# A nanobody against Streptomyces Beta-Ig-H3/fasciclin

The target is a Beta-Ig-H3/fasciclin protein from Streptomyces, or possibly one domain of it. The site is a surface made mostly of β-strands, with a mix of hydrophobic, polar and charged side chains.

Target sequence: MLTLARLARLGLAVGAAAVLAAGLSTSAQAATGALRYFSISGQEFRITNPSDNVCINLQVRPDLIANQTDKTMSVYSGADCTAFVLNLEPGRSVAHIGGPRSVRFIG

The binder is a 123-residue nanobody (VHH) that starts as: QVQLQESGGGLVQPGGSLRLSCAASGFTISGYFMSWVRQAPGEGREWVSDIYVKYNFPFYADSVKGRFTIARDNVKNTLYLLMDSLKSDDTAVYYCARGSRGYNSGSGGFDHWGQGTQVTVSS

Co-folded model of the target and the binder:
């Protein structure tokens, strides 16, 4: 005979598994548009439709970085999305922030 | 010292055009984000447009995109706002502003402001 506590634990386990399964079914997506950045010499670099929720290391440390996508971009001064600096909203840009190394789009 | 002086405001009919100017002194605009911000009566300040002058790289608020053009003249050290297809809700005081170091376009992080120029759109 299952006690009420055992049924509650079983129900919570099933509920937790369902929540975990829903979380695990989240698919990766990409931002629409372009990440654009400029070296101090004025050379432009571009990533079209960048993947979201993954860290992207930049080819150079930019003088200016522009988020011309539909998703918010977190900007980091270190590689591999270490040392957070700021969030850059869709359509926004920033210059003179110490030459960030990496970004992550928030999906 | 750093000064920004706007001009070119006035009264215009709906559908009309104006060109605003912002003469800068005490610094060279090419090293900065330069911006236009407006304030309608009884409202908060609304960001209109930025340009990173060095790369001629402009940005616009959705409310003005396709109607307004930000421009600069590095020789005259002057910023412009070309306003076309003006509507009554464009009525505001228009300010020129300089973005601080590390300015995030559209964020409102300005370290210097002009006095403003009035634009009134009415029939």
């Amino acid at each position: 005979m299952l006690t009420l506590a055992r049924l509650a634990r079983l129900g919570l386990a099933v509920g937790a598994a369902a929540v975990l399964a829903a979380g695990l079914s989240t698919s990766a997506q990409a931002a629409t548009g372009a990440l654009r950045y400029f070296s101090i010499s004025g050379q432009e670099f571009r990533i079209t439709n960048p993947s979201d929720n993954v860290c992207i290391n930049l080819q150079v440390r930019p003088d200016l970085i522009a988020n011309q996508t539909d998703k918010t971009m977190s900007v980091y001064s270190g590689a591999d999305c270490t040392a957070f600096v700021l969030n850059l909203e869709p359509g926004r840009s920033v210059a003179h922030i110490g030459g960030p190394r990496s970004v992550r789009f928030i999906g | 010292q750093v000064q920004l002086q706007e001009s070119g405001g006035g009264l215009v009919q709906p559908g009309g055009s104006l060109r605003l100017s912002c003469a800068a002194s005490g610094f060279t605009i090419s090293g900065y984000f330069m911006s236009w911000v407006r304030q309608a009566p009884g409202e908060g300040r609304e960001w209109v447009s930025d340009i990173y002058v060095k790369y001629n790289f402009p940005f616009y608020a959705d409310s003005v995109k396709g109607r307004f053009t930000i421009a600069r003249d590095n020789v005259k050290n002057t910023l412009y706002l070309l306003m076309d297809s003006l509507k009554s809700d464009d009525t505001a005081v228009y300010y020129c502003a300089r973005g601080s170091r590390g300015y995030n376009s559209g964020s409102g992080g300005f370290d210097h402001w002009g006095q403003g120029t009035q634009v009134t759109v009415s029939s």

Residues are numbered sequentially along each chain, not by an antibody scheme. All the structures here are generated by a model, and every effect on binding is predicted from them rather than measured.

## Contacts in CDR2 and CDR3

Is predicted binding diminished in the variant with Y55W, N104L and S105R? Yes, it is diminished relative to the starting design. The binder's Tyr55 lies against the target's Phe38, Gly42, Asp63 and Leu64, and hydrogen-bonds to Asp63 and the Ser39 backbone. Binder Ser105 hydrogen-bonds to target Arg92 and Ser93, while its neighbour Asn104 only grazes that strand.

Tryptophan lacks tyrosine's hydroxyl and arginine is much longer than serine, so either could upset these bonds. The variant cannot be placed reliably on the target, which leaves the cause open.

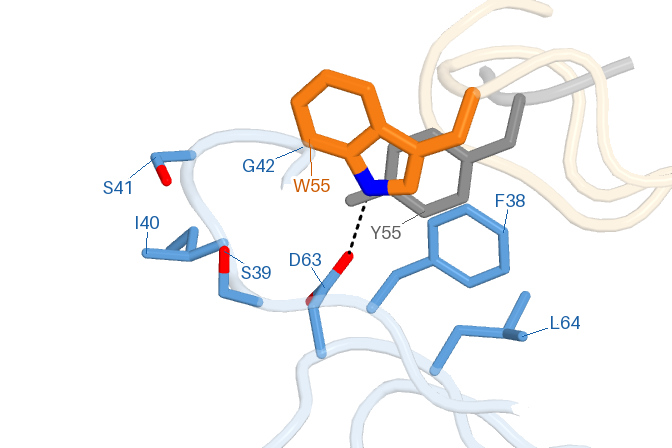
Y55W near target Phe38, Ser39, Asp63 and Leu64, with the old side chain gray, the new one orange and the target's residues blue. In every panel, a dashed line is a polar contact in that particular model; only those that persist from model to model count as bonds in the text.

Would a variant with F59Y, G102T and S105L bind better or worse than the running best? Worse, by prediction. In the starting binder, Phe59 rests on target Ala66 and Ser93, and Gly102 pairs its backbone with that of target Ala95. The variant has no dependable binding position. Leucine at 105 may fit poorly where a small, polar serine meets the target strand, but the substitutions cannot be judged separately here.

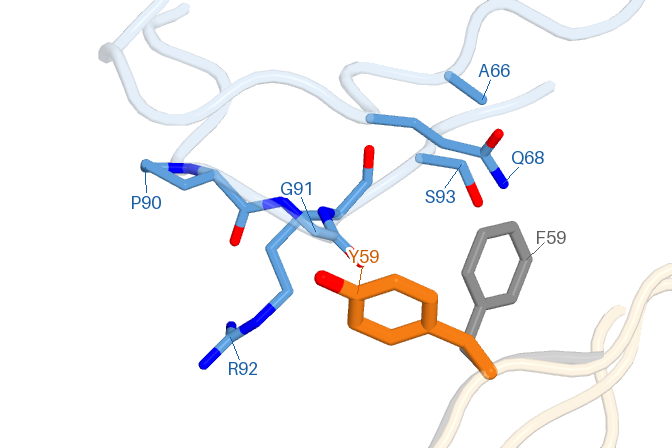
F59Y laid onto the earlier design's pose, near target Ala66, Gln68 and Ser93.

Is G106L expected to increase affinity for the target? No, a decrease is expected. The backbone of binder Gly106 hydrogen-bonds to target Arg92, and with leucine there the model finds no convincing complex. Glycine takes little room and allows unusual backbone angles, and the loop may need either property to reach the arginine.

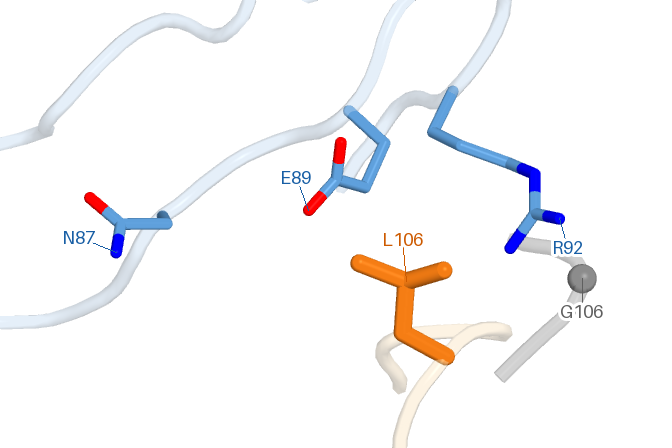
G106L laid onto the earlier design's pose, near target Asn87, Glu89 and Arg92.

If the variant with K54H, S105Q and G106E were made, would it lose grip on the target? Yes, its grip is predicted to loosen, and the starting design remains the running best. Binder Lys54 forms a salt bridge with target Asp63, which a shorter, mostly neutral histidine is unlikely to keep. The other substitutions enlarge the small residues that bond to target Arg92 and Ser93. Any of these could matter, but the complex is too uncertain to show which.

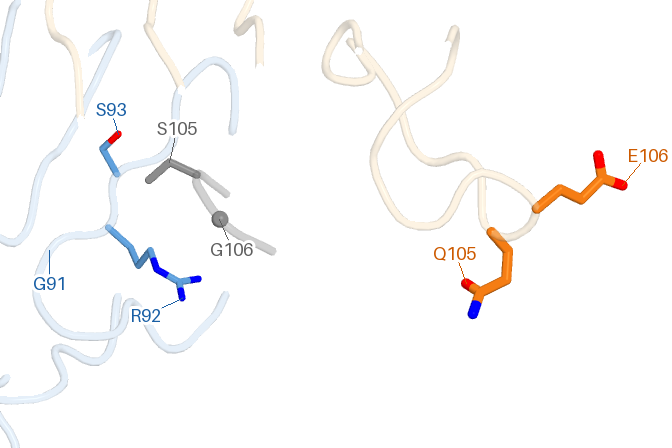
S105Q and G106E laid onto the earlier design's pose, beside target Gly91, Arg92 and Ser93.

## Around the target's Ser93 strand

Are F33Y, N104V and S107A together likely to make the binder stickier? Yes, it is predicted to be stickier, and this variant becomes the running best. In CDR1, Phe33 leans on target Leu64, Ser93 and Val94. Tyr33 keeps the Val94 contact and adds hydrogen bonds to Ser93 and the Val94 backbone.

Binder Val104 settles against target Arg92 and Val94, which asparagine only brushed. Ala107 makes no steady contact in this model, and the binder's Phe59 now reaches target Gly91. The new hydroxyl and the nonpolar valine both plausibly help, though neither is tested alone.

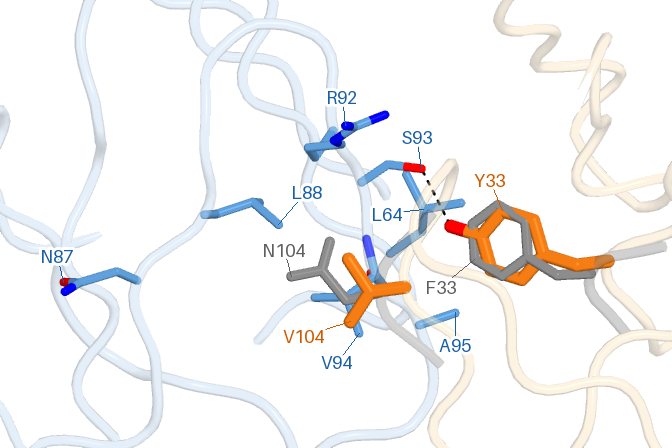
F33Y and N104V with target Leu64, Arg92, Ser93 and Val94.

Does G102T disrupt association with the target? No, association is promoted in the prediction, so Thr102 is carried forward. In the running best, binder Gly102 has already lost its bond to target Ala95, and threonine makes no lasting contact either. Binder Tyr33 gives up its bond to the target's Val94 backbone, and binder Phe59 leaves target Gly91. The contacts do not explain the gain, although a less flexible CDR3 is one possibility.

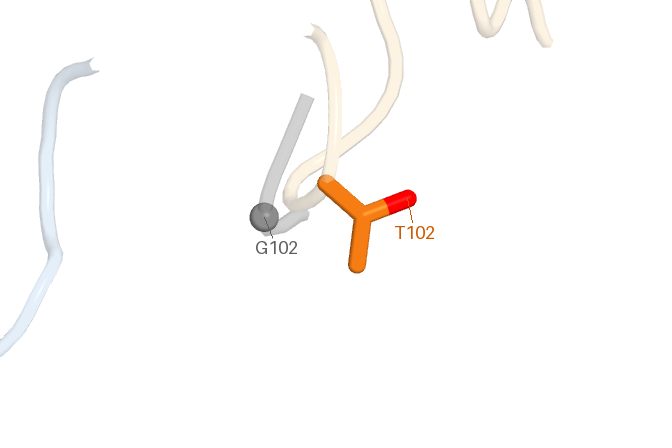
G102T, with no target residue close enough to be drawn.

Is binding diminished in the F59A variant? No, predicted binding is greatly enhanced, and Ala59 joins the running best. The binder's Phe59 sits against target Gln68 and Ser93, whereas alanine has no steady contact. Meanwhile binder Tyr33 regains its hydrogen bond to the target's Val94 backbone. The bulky ring may have hindered a better fit along this strand, so a side chain that touches the target is not necessarily helping.

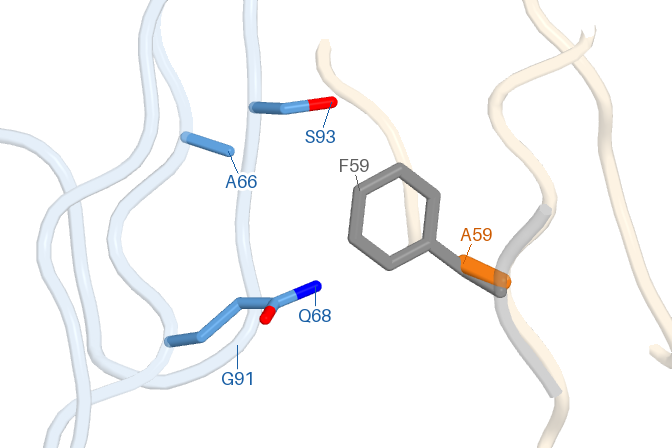
F59A with target Ala66, Gln68, Gly91 and Ser93.

## The CDR2 aromatics and the CDR3 loop

Would the Y55I variant bind better or worse than the running best? It is predicted to bind worse. Isoleucine still touches target Phe38 and Leu64, but loses tyrosine's contact with Gly42 and Asp63 and its hydrogen bonds to Asp63 and the Ser39 backbone. Binder Tyr52 picks up a bond to that aspartate, apparently without making up the loss. Position 55 seems to need reach and a polar tip as well as hydrophobic surface.

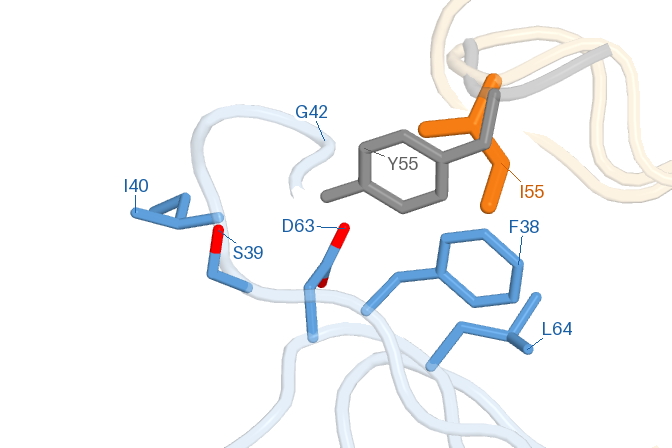
Y55I with target Phe38, Ser39, Gly42, Asp63 and Leu64.

Are V104P, A107R and F110Y expected to increase affinity? No, a large decrease is expected. In the running best, Val104 and Ala107 both lie against target Arg92, with Val104 also on target Val94, while binder Phe110 makes no steady contact. The variant yields no trustworthy complex. Proline could distort the loop, and arginine at 107 could repel the target's Arg92, but neither explanation is isolated.

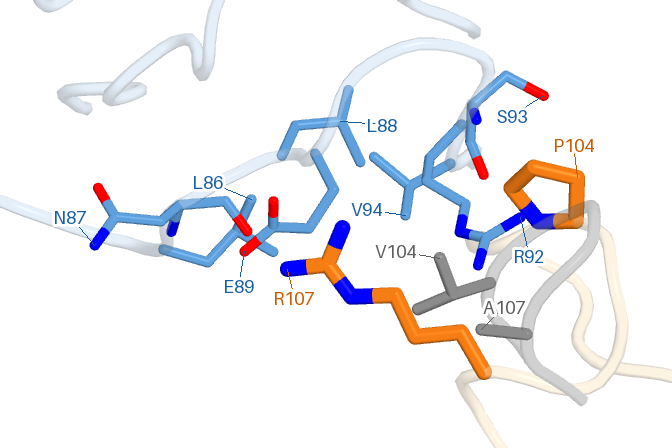
V104P and A107R laid onto the earlier design's pose, near target Glu89, Arg92 and Val94.

If the variant with F57D, Y103Q and G106D were made, would it lose grip? Yes, its modelled grip loosens sharply. Binder Phe57 covers a patch formed by target Arg36, Phe38, Leu64 and Ala66. The variant docks differently, and Asp57 merely skims target Arg92.

Binder position 106 loses its backbone bond to that arginine, and position 103 loses its faint touch on target Ser93 and Val94. A small charged group is probably a poor cover for the largely nonpolar patch, though the loss of glycine may contribute too.

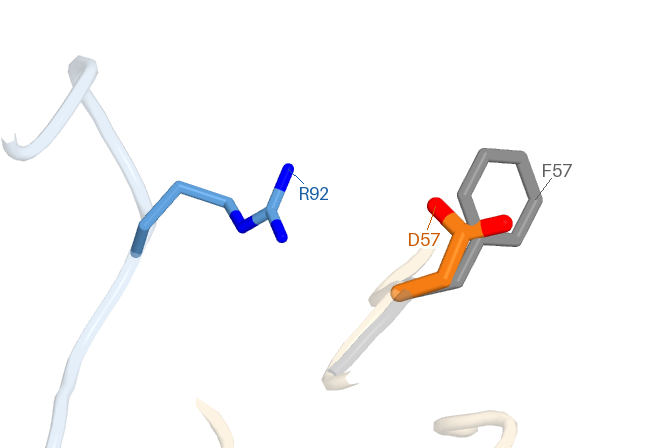
F57D near target Arg92, with the old binder laid onto the new pose.

Is S100P likely to make the binder stickier? No, the prediction is that it becomes less sticky. Neither serine nor proline holds a contact with the target. Binder Arg101 and Thr102 gain hydrogen bonds to target His96, while binder Ala107 comes away from target Arg92. Proline may reshape CDR3 in a way that costs more than the new bonds return.

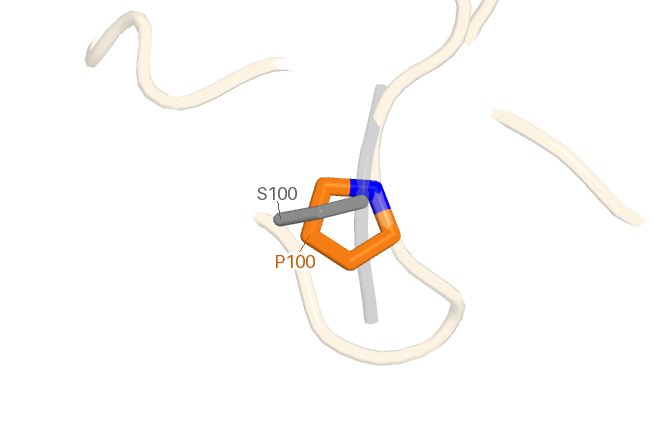
S100P, with no target residue near enough to appear.

Does Y52H disrupt association with the target? No, predicted association is about the same, and the running best keeps Tyr52. That tyrosine touches target Leu64, Ala95 and His96 and hydrogen-bonds to His96. Histidine keeps the Leu64 contact and the hydrogen bond, although binder Tyr55 loses its bond to the target's Ser39 backbone. A smaller polar ring appears able to do the essential job.

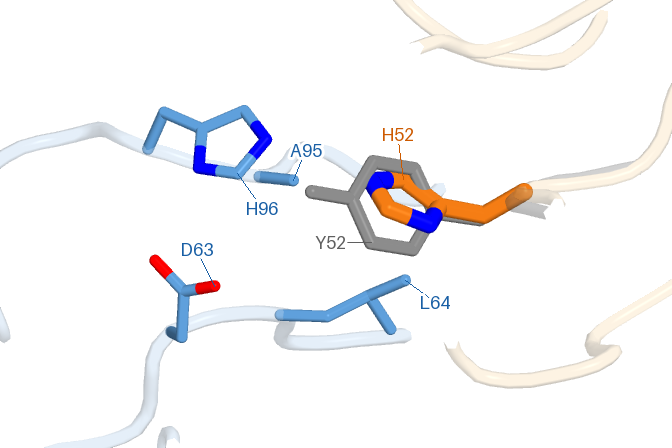
Y52H with target Asp63, Leu64, Ala95 and His96.

Is binding diminished in the F57W variant? Yes, computed binding is greatly diminished. Tryptophan keeps phenylalanine's contacts with target Arg36, Phe38, Leu64 and Ala66, and even adds Gln68. Across the interface, however, binder Gly106 and Ala107 both lose hold of target Arg92. The larger ring may change how the nanobody sits just enough to loosen CDR3.

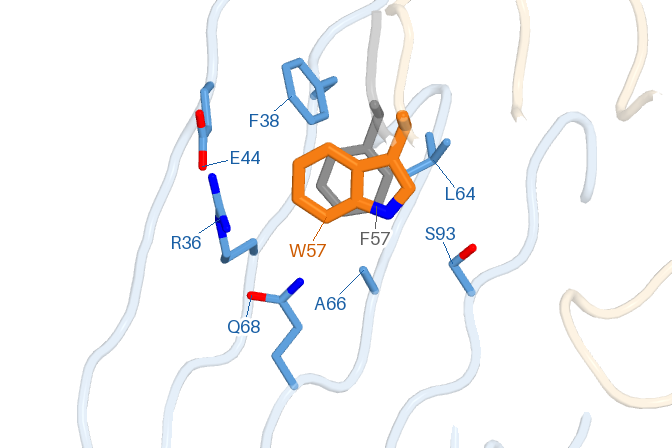
F57W with target Arg36, Phe38, Leu64, Ala66 and Gln68.

Would a variant with G31S, F57L and Y103F bind better or worse than the running best? Far worse, according to the model. Leucine at 57 keeps target Phe38 and Leu64 but no longer reaches Arg36 or Ala66. Binder position 31 loses a slight touch on target His96, and binder Phe103 gains a backbone bond with target Ala95.

The nanobody also shifts. Its Tyr33 rests on target Leu64 and Ser93 instead of Val94, its Trp47 meets target Arg92, and its Tyr52 loses the Ala95 contact and the His96 hydrogen bond. Poorer coverage by leucine is a plausible cause, but the other substitutions may share in it.

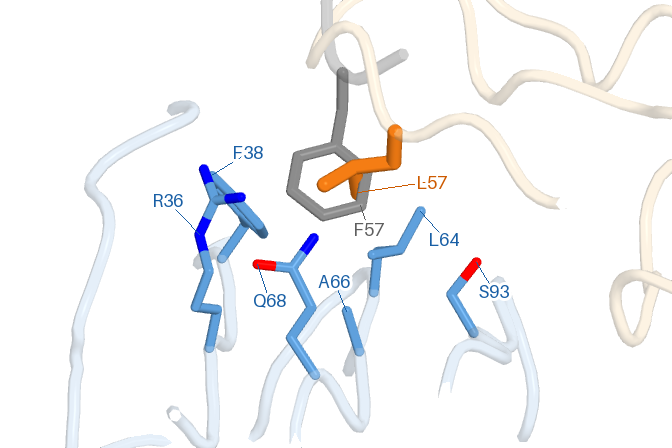
F57L with target Arg36, Phe38, Leu64 and Ala66.

Are K54L, Y55L and V104W expected to increase affinity? No, a steep decrease is expected. Binder Lys54 pairs with target Asp63 and hydrogen-bonds to the Ile40 backbone, while binder Tyr55 bonds to target Asp63 and Ser39. Leucine side chains can supply none of these polar interactions. Tryptophan may also be too large for valine's place against target Arg92 and Val94. No reliable complex emerges to distinguish these possibilities.

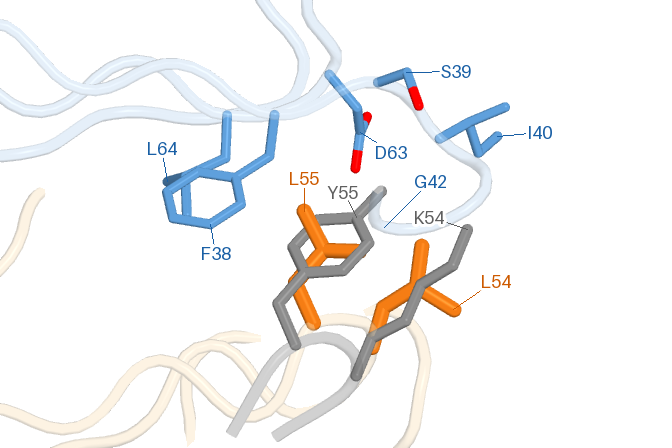
Y55L and K54L with target Phe38, Ser39, Ile40, Asp63 and Leu64.

## Position 33 in CDR1

If the Y33M variant were made, would it lose grip on the target? Yes, a much looser grip is predicted. Tyrosine rests on target Val94 and hydrogen-bonds to its backbone and to Ser93, whereas methionine hardly reaches Ser93. Binder Val104 and Ala107 also lose contact with target Arg92, which suggests that the tyrosine helps keep CDR3 seated.

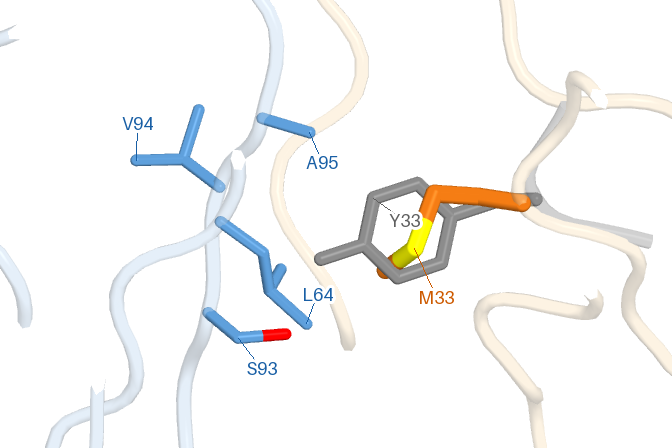
Y33M with target Leu64, Ser93, Val94 and Ala95.

Is Y33I likely to make the binder stickier? No, it is predicted to be far less sticky. Isoleucine loses tyrosine's bonds to target Ser93 and Val94 and only brushes Ala95 and His96. Binder Tyr52 switches from target His96 to Ser93, and binder Tyr55 loses its bond to target Ser39. As with methionine, a nonpolar side chain seems unable to replace the ring and its hydroxyl.

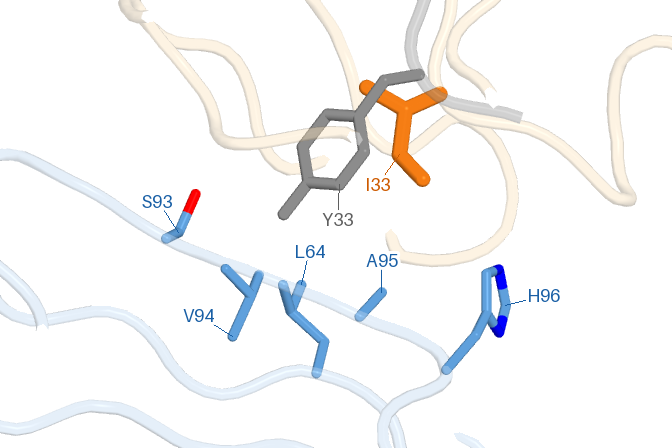
Y33I with target Ser93, Val94, Ala95 and His96.

## The interface as a whole

The best design overall carries F33Y, F59A, G102T, N104V and S107A. It is predicted to bind far better than the starting design, and its interface is modelled with confidence.

Its sequence is: QVQLQESGGGLVQPGGSLRLSCAASGFTISGYYMSWVRQAPGEGREWVSDIYVKYNFPAYADSVKGRFTIARDNVKNTLYLLMDSLKSDDTAVYYCARGSRTYVSGAGGFDHWGQGTQVTVSS

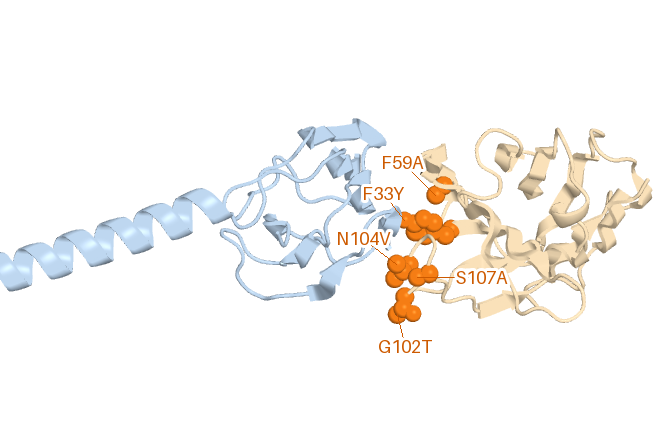
The whole final complex, with the target pale blue, the binder pale orange and the side chains that differ from the start as orange spheres.

The predictions favor a binder that combines fitted aromatic rings with hydrogen bonds to the target's strands. Tyrosine suits position 33, facing target Ser93 and Val94, and position 55, where it joins binder Lys54 in engaging target Asp63. Phenylalanine suits position 57, over target Phe38 and Leu64. Position 52 accepts tyrosine or histidine, either of which bonds to target His96.

In CDR3, the favored residues along target Arg92 to Val94 are compact: Val104, Ser105, Gly106 and Ala107, although only Gly106 is tested alone. Alanine at 59 and threonine at 102 are favored despite making no steady contact.

The predictions argue against aliphatic replacements for the tyrosines at 33 and 55, a larger ring at 57, phenylalanine at 59, proline at 100 and bulk at 106. Less certainly, because the evidence comes from combined substitutions, they also disfavor leucine or aspartate at 57, loss of the positive charge at 54 and large side chains at 104, 105 and 107.